Designing an antibody Fv against ribosomal protein L30

How does an antibody grip a surface where charged side chains sit beside oily ones? Burying hydrocarbon is favorable, but burying a charge is costly unless it finds a partner. Our site on bacterial 50S ribosomal protein L30 poses this problem, mixing arginine and lysine with leucine, isoleucine and alanine.

The target sequence: MAEKTIRVRQTRSAIGQTKRQKDTLRALGLGRIGNSADHRADASTLGMLRAVAHLIQIEPQGAKG

The starting Fv: VH: QVQLVQSGAEVKKPGASVKVSCKASGYSDTYYVINWMRQAPGQGLEWMGWIIINSGFTTYADKFQGRVTFTLDTSISTAYMELSRLRSDDTAVYYCARLDSPIEVLAYWGQGTLVTVSS VL: DVVMTQSPLSLPVTLGQPASISCRSSQSLVKSDGDNYLHWYLQKPGQSPQLLIYLASNRASGVPDRFSGSGSGTDFTLKISRVEAEDVGVYYCMQDLLAPPTFGQGTKLEIK

Predicted complex (target, then binder):
């Protein structure tokens, strides 16, 4: 795969967010502030990042960022 | 009331670059992703990529990889799209758009910026 | 990339009559949450696209109830129960389940 690996860190609480947003955080391997997980930036992962962009930070590992 | 206001029309020659601005009024912590699309005359919509405001993380469509750059100036609530090495088939209306956070769908679009590339 | 195919591409309609637009995706748009990530936009002449229907069947704020969306998986339909003059424009379906988000080619609705 040509997709880059990124590290995603939860920076805001999921309290008060929709069920969809909470489920998306769980699918990313997150759930609590400070949790981080590494992911390939594939089509599915990019959609999840977009959905919860307000709750996370993305640590750049590729040429972009 | 959320508005996205884009910069004015541009006329460019092949080989040049263009930088389109997209200013958000009423910016809120709940609005973190700006998408860019374009529409050639008489054609459909084409996604170019997106930028996450709080991290600066960018995703570019493969077609534009290496020619397009998205940037931000958060102090003035403005996103930028720069497209380089312009060709005549880059003539299009360029749009910025953002998600409506509760529904997570592109609901707010700028008015569009016509970029004409002609020799 | 997910290919979105609309039919018809041109749709002349008599005022007050129903209209129906089909959208087919090359891959299923159902996410594990049960929602279909298929949206409909109207681009009126000279305007930016405006959201009509999101997640296959939900009307966006301010959209009249004569607009409805249905479908699941790979086959989706937008219906207008009674076409009005203000409905003229190009209708696009769009998926954003998988990056890159992709649009259908558009269906131009005209009053005949």
């Amino acid at each position: 795969m040509a997709e880059k690996t990124i590290r995603v860190r939860q920076t805001r609480s999921a309290i008060g967010q929709t069920k969809r947003q909470k489920d998306t955080l769980r699918a990313l391997g997150l759930g609590r502030i400070g949790n981080s997980a590494d992911h390939r930036a594939d089509a599915s992962t990019l959609g999840m990042l977009r959905a919860v962009a307000h709750l996370i930070q993305i640590e750049p590992q590729g040429a972009k960022g | 009331q959320v508005q996205l206001v884009q910069s004015g029309a541009e006329v460019k020659k092949p080989g040049a670059s263009v930088k389109v601005s997209c200013k958000a009024s009423g910016y809120s912590d709940t609005y973190y992703v700006i998408n860019w699309m374009r529409q050639a005359p008489g054609q459909g919509l084409e996604w170019m990529g997106w930028i996450i405001i709080n991290s600066g993380f960018t995703t570019y469509a493969d077609k534009f990889q290496g020619r397009v750059t998205f940037t931000l100036d958060t102090s003035i609530s403005t996103a930028y799209m720069e497209l380089s090495r312009l060709r005549s088939d880059d003539t299009a209306v360029y749009y910025c758009a953002r998600l409506d956070s509760p529904i997570e769908v592109l609901a707010y679009w700028g008015q569009g910026t016509l970029v004409t590339v002609s020799s | 990339d997910v290919v979105m195919t609309q039919s018809p591409l041109s749709l002349p309609v008599t005022l007050g009559q129903p209209a129906s637009i089909s959208c087919r995706s090359s891959q299923s748009l159902v996410k594990s949450d049960g929602d279909n990530y298929l949206h409909w936009y109207l681009q009126k002449p000279g305007q930016s696209p405006q959201l009509l229907i999101y997640l296959a069947s939900n009307r966006a704020s301010g959209v009249p109830d004569r607009f409805s969306g249905s479908g699941s998986g790979t086959d989706f339909t937008l219906k207008i129960s009674r076409v009005e003059a203000e409905d003229v424009g190009v209708y696009y379906c769009m998926q954003d389940l998988l990056a890159p988000p992709t649009f259908g080619q558009g269906t131009k609705l005209e009053i005949k």

Numbering is sequential along each chain, and binder residues are marked VH or VL. Every structure and outcome here is a computed prediction, plausible perhaps, but never measured.

Problem 1. How should we classify VH D29S/Y32N/L99V/A107L: as raising predicted affinity, lowering it, or neutral?

Solution. As lowering it, so the start remains the running best. Neither design settles into a reliable pose, leaving no contacts to explain the loss.

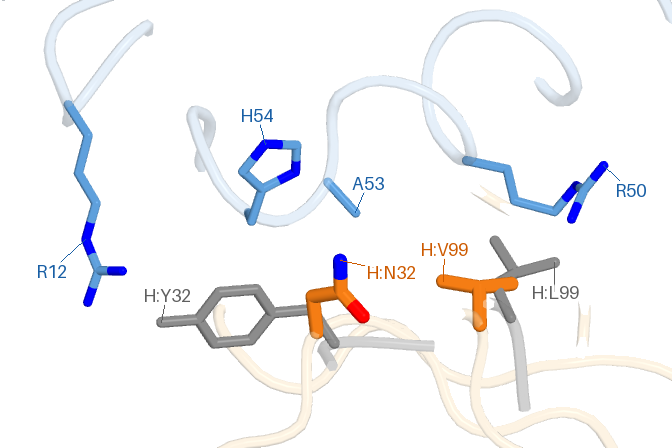
VH Y32N/L99V, with old side chains gray, new ones orange, and target R12, R50, A53 and H54 blue. Only one of the repeated predictions is pictured each time, with dashes for its possible hydrogen bonds; some don't hold up in repeat predictions, and the text doesn't count them.

Problem 2. Is VH L99V/S101M with VL K31R/A99V bad news for modelled binding?

Solution. No, it is good news, and all four carry forward. A credible pose appears. In CDR-H3, VH V99 rests against target R50, while VH M101 touches target H54 and hydrogen-bonds through its backbone to target Q21. VL R31 in CDR-L1 hydrogen-bonds to target T24. VL V99 in CDR-L3 meets target A43 and L46, with a backbone-to-backbone hydrogen bond to the former. Nonpolar packing and hydrogen bonds together plausibly anchor these helices, though no single mutation can take the credit.

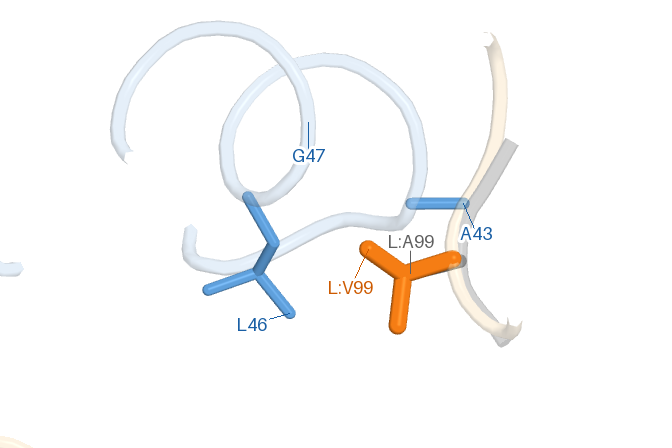
VL A99V beside target A43, L46 and G47.

Problem 3. Is any binding penalty predicted from VH S55T/E104H with VL L98G?

Solution. Yes, a large one, and the pose becomes uncertain. In the running best, VH E104 forms a salt bridge with target R20, and VL L98 covers target A43 and S44. Histidine lacks the negative charge and glycine the side chain, so either loss could matter. VH S55 only grazes target Q57 and I58.

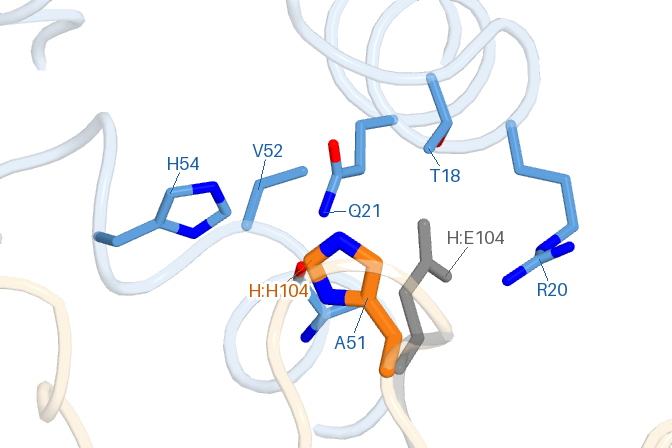
VH E104H laid onto the earlier pose, near target R20, Q21 and A51.

Problem 4. Should we expect a better binder from VH V105A with VL S32G?

Solution. Yes, a far better one, and we keep both. Neither position holds a steady target contact before or after. Nearby, the backbone hydrogen bond to target R20 passes from VH I103 to VH P102, and VH E104 stops packing against target R20 and Q21. Smaller residues may let the loops settle differently, but the contacts do not explain so large a gain.

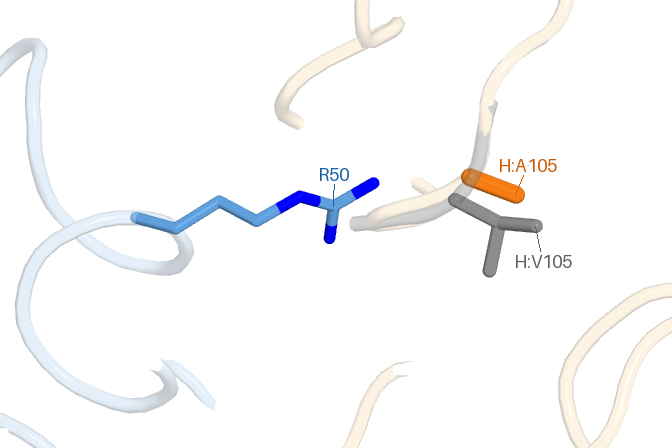
VH V105A with target R50.

Problem 5. Does VH A107D enhance computed affinity, reduce it, or leave it alone?

Solution. It enhances it and joins the running best. Neither residue at this CDR-H3 position steadily touches the target, and VL D96 loses its packing against target R50. Extra negative charge might suit this basic site, but the contacts offer no explanation.

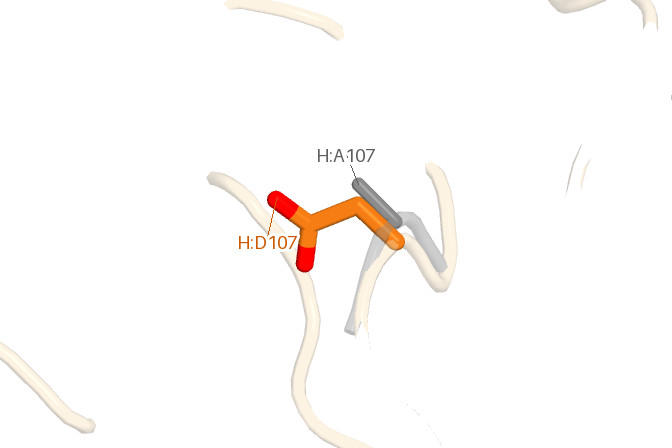
VH A107D, with no target residue close enough to draw.

Problem 6. Does VH Y32S/T58A/P102R with VL D96E spell trouble for predicted binding?

Solution. Yes, it fares worse. VH S32 gives up the tyrosine's contact with target H54. VH R102 loses the proline's backbone hydrogen bond to target R20 and merely brushes target T18 and R20, perhaps because like charges repel. VL E96 preserves the salt bridge to target R50, and VH position 58 stays out of contact.

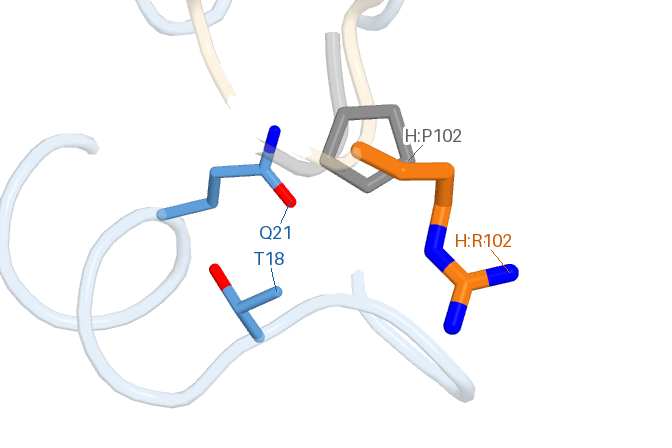
VH P102R near target T18 and Q21.

Problem 7. Does VH I52Y with VL L97V cost anything in modelled binding?

Solution. Yes, a great deal. VH I52 in CDR-H2 touches target A53; tyrosine also reaches target L49 and I58 and hydrogen-bonds to the backbone of target R50. VL position 97 barely meets the target either way. The contacts do not explain the loss, a reminder that touching more need not mean fitting better.

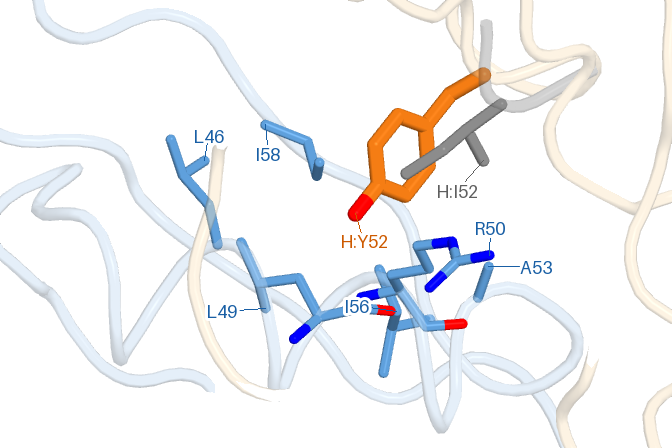
VH I52Y among target L49, R50, A53 and I58.

Problem 8. Would VH W50F with VL R31Y give us a better predicted binder?

Solution. No, a far worse one. VH W50 spans target L46 and R50, whereas the smaller phenylalanine reaches only the arginine. VL R31 contacts target T24 and M48, whereas tyrosine turns to target K19, R20 and D23. The pose shifts, and despite new contacts elsewhere, VH I52, V99 and P102 lose their holds on target A53, R50 and R20, respectively.

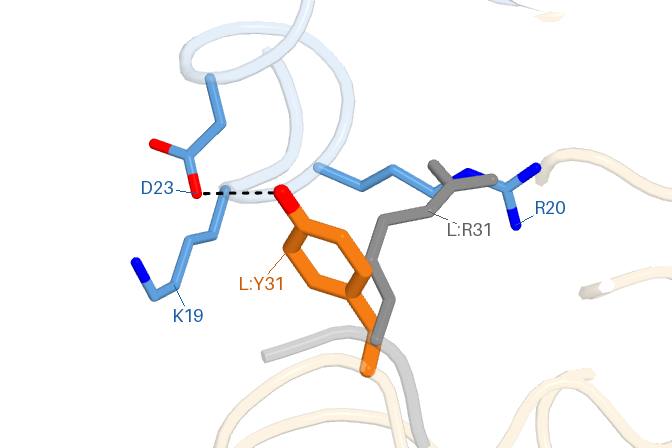
VL R31Y near target K19, R20 and D23, with the old binder laid onto the new pose.

Problem 9. Is VH Y32S/F57Y/M101K predicted to be affinity-enhancing, affinity-reducing or neutral?

Solution. Strongly affinity-reducing. VH Y57 keeps the contacts with target L46 and I58 and adds target I6, while VH K101 keeps methionine's partners. However, VH S32 leaves target H54, and VH V99 leaves target R50. Lysine's charge may be unwelcome on this basic face, though the trial does not isolate it.

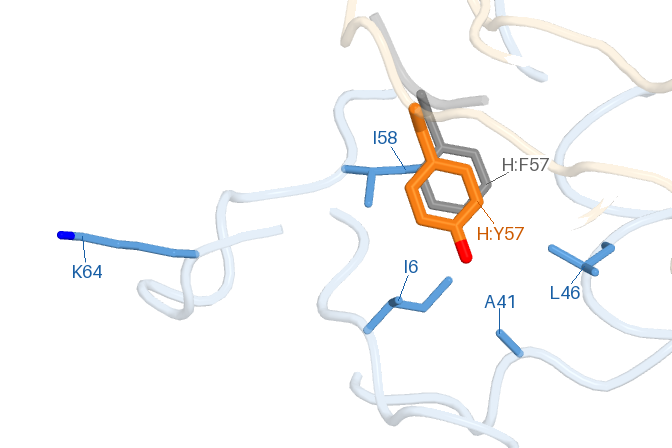
VH F57Y beside target I6, L46 and I58.

Problem 10. May I ask whether VH S55N is bad news for computed binding?

Solution. Yes, it is. This CDR-H2 serine sits against target I58; asparagine trades that contact for a hydrogen bond to target Q57. A small residue probably fits this strand better, and a new hydrogen bond must repay the cost of displacing water.

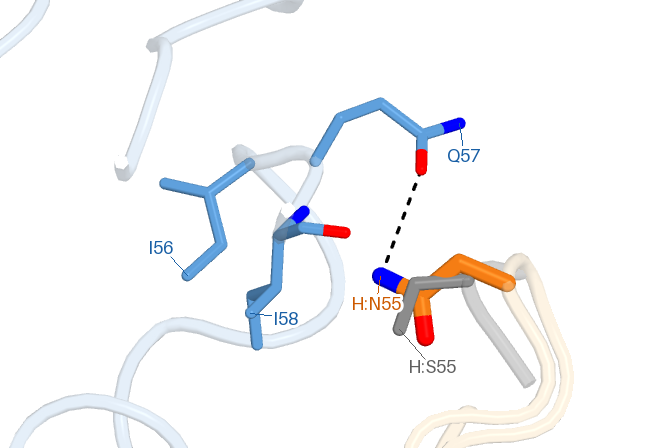
VH S55N along target I56, Q57 and I58.

Problem 11. Should we expect a binding penalty from VH V99E/I103D?

Solution. Yes, a severe one, with no dependable pose. Acids look tempting, since VH V99 lies against target R50 and VH I103 grazes target R20. But arginine also offers a hydrocarbon stem, and an acid buried there might never reach the charged tip.

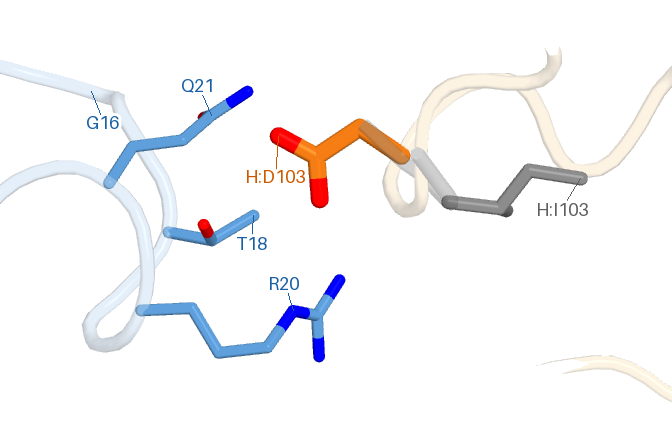
VH I103D laid onto the earlier pose, near target T18, R20 and Q21.

Problem 12. Would VH Y32S alone make a better binder in the prediction?

Solution. No, a roughly equivalent one, and the running best stands. Serine loses the contact with target H54, but its CDR-H1 neighbor VH Y31 picks up target H54 and R12, apparently compensating. The losses in trials 6 and 9 therefore probably involve their other mutations.

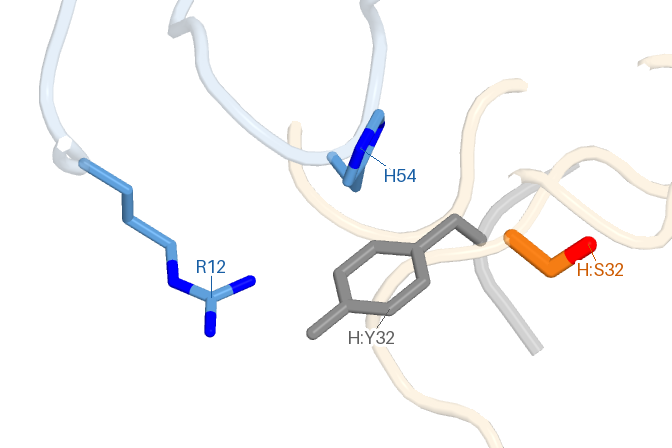
VH Y32S with target R12 and H54.

Problem 13. Where does VL V99L leave modelled affinity: higher, lower or level?

Solution. About level, so valine stays. Leucine packs against target A43 and L46 but lacks valine's backbone hydrogen bond, while VL R31 and L98 lose target M48 and S44, respectively. Its larger nonpolar surface may offset those losses.

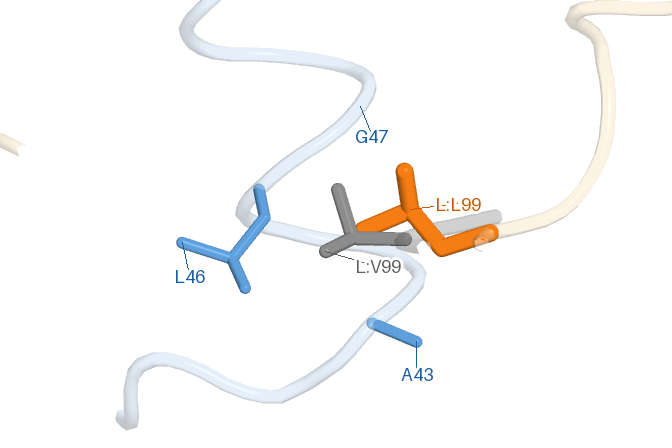
VL V99L beside target A43, L46 and G47.

Problem 14. Is VH M101N with VL V99T unwelcome news for predicted binding?

Solution. Yes, very, and no trustworthy pose remains. In the running best, VH M101 leans on target H54 and VL V99 on target L46. Both replacements are more polar and presumably suit that packing poorly, though we cannot divide the blame.

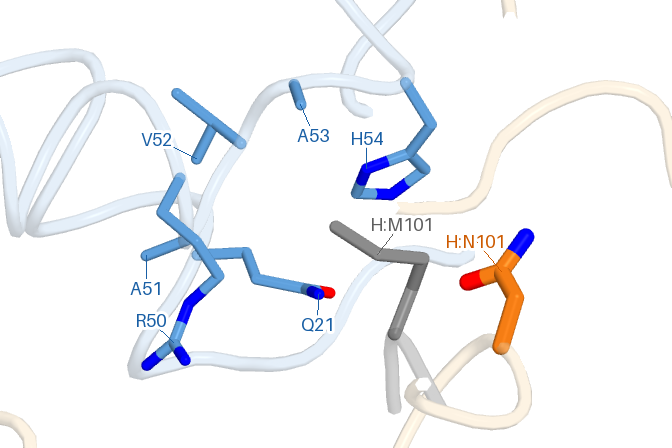
VH M101N laid onto the earlier pose, near target Q21, A53 and H54.

Problem 15. Is there a computed binding penalty for VH Y32H/W50I/T58H/V99W?

Solution. Yes, a heavy one, and the binder cannot be placed reliably. VH W50 and V99 both press against target R50 in the running best, so shrinking one and enlarging the other may spoil that fit. The two histidines could also contribute.

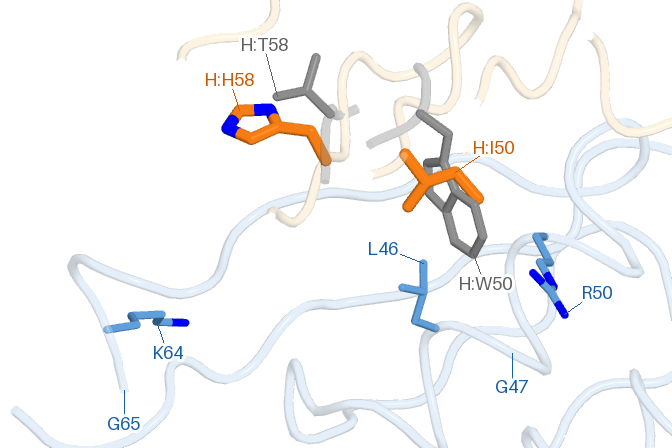
VH W50I/T58H with target L46, R50 and K64.

Problem 16. Would ordering VH N54L/V99W with VL V99F be expected to get us a better binder?

Solution. No, a much worse one, without a convincing pose. The VH N54 side chain hydrogen-bonds to the backbone of target A53 and I56, which leucine cannot do. The aromatics replacing the valines may also crowd target R50 and L46.

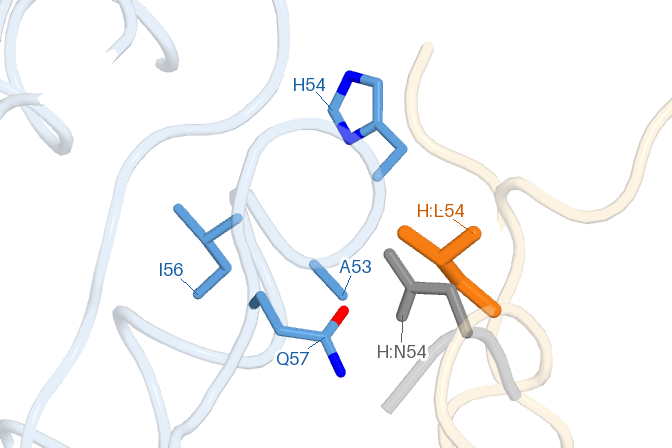
VH N54L laid onto the earlier pose, beside target A53, I56 and Q57.

Problem 17. Does VH D29F with VL P101V strengthen predicted binding, weaken it, or do neither?

Solution. It strengthens it, and both carry forward. Neither position steadily contacts the target before or after, so the effect is probably indirect. VH Y31 gains packing with target R12 and VL D96 with target R50. VH S55 gains a hydrogen bond to target Q57, while VH Y32 releases target H54.

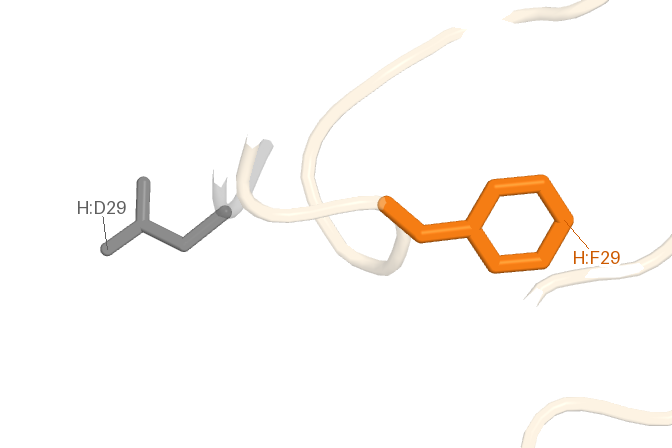
VH D29F, with the old binder laid onto the new pose and no target residue near enough to draw.

Problem 18. Is VH Y31L/Y32S/G56R bad news for modelled binding?

Solution. No, it is good news, and we keep all three. VH L31 touches target R12 as the tyrosine does, and the other two positions make no lasting contact. VH E104 gains a backbone hydrogen bond to target R50, while VH S55 loses its bond to target Q57. That exchange does not clearly explain the gain.

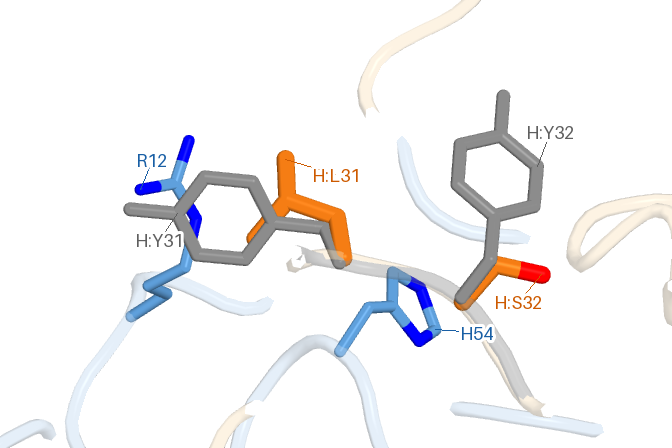
VH Y31L/Y32S with target R12 and H54.

Trial 18 gives the overall best design, predicted to bind far better than the start, through a confidently modelled interface.

Its sequence: VH: QVQLVQSGAEVKKPGASVKVSCKASGYSFTLSVINWMRQAPGQGLEWMGWIIINSRFTTYADKFQGRVTFTLDTSISTAYMELSRLRSDDTAVYYCARVDMPIEALDYWGQGTLVTVSS VL: DVVMTQSPLSLPVTLGQPASISCRSSQSLVRGDGDNYLHWYLQKPGQSPQLLIYLASNRASGVPDRFSGSGSGTDFTLKISRVEAEDVGVYYCMQDLLVPVTFGQGTKLEIK

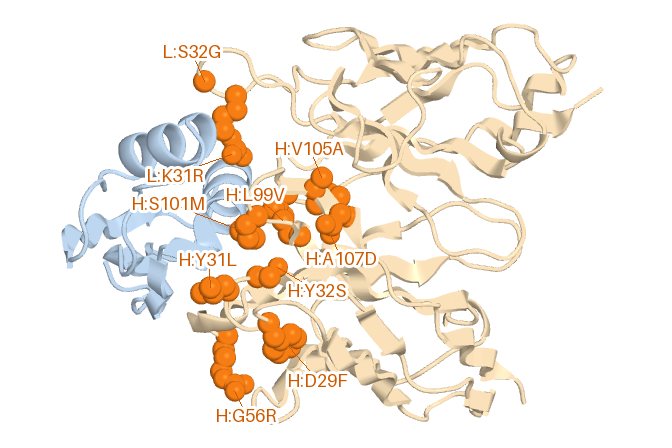
The final complex, with the target pale blue, the binder pale orange, and side chains that differ from the start as orange spheres.

What, then, does this target want? The predictions favor surrounding target R50 with nonpolar VH V33, W50 and V99 while VL D96 answers its charge. They pair further acids with basic residues, VH E104 with target R20 and VL D33 with target K19. They favor hydrophobic VH I52 and F57 over the patch around target L46, A53 and I58, VH M101 against target H54, and VL L98 beside target A43, with valine or leucine at VL 99. Along the target strand, they favor small polar VH N54 and S55 to bond with its backbone.

The predictions discourage extra bulk at VH 52, 55 or 99, acids at VH 99 and 103, positive charge at VH 101 or 102, and polar replacements for packing residues, although most of these warnings come from combined mutations. They also reward attention to loop positions that make no steady contact, as with the small residues at VH 105 and VL 32.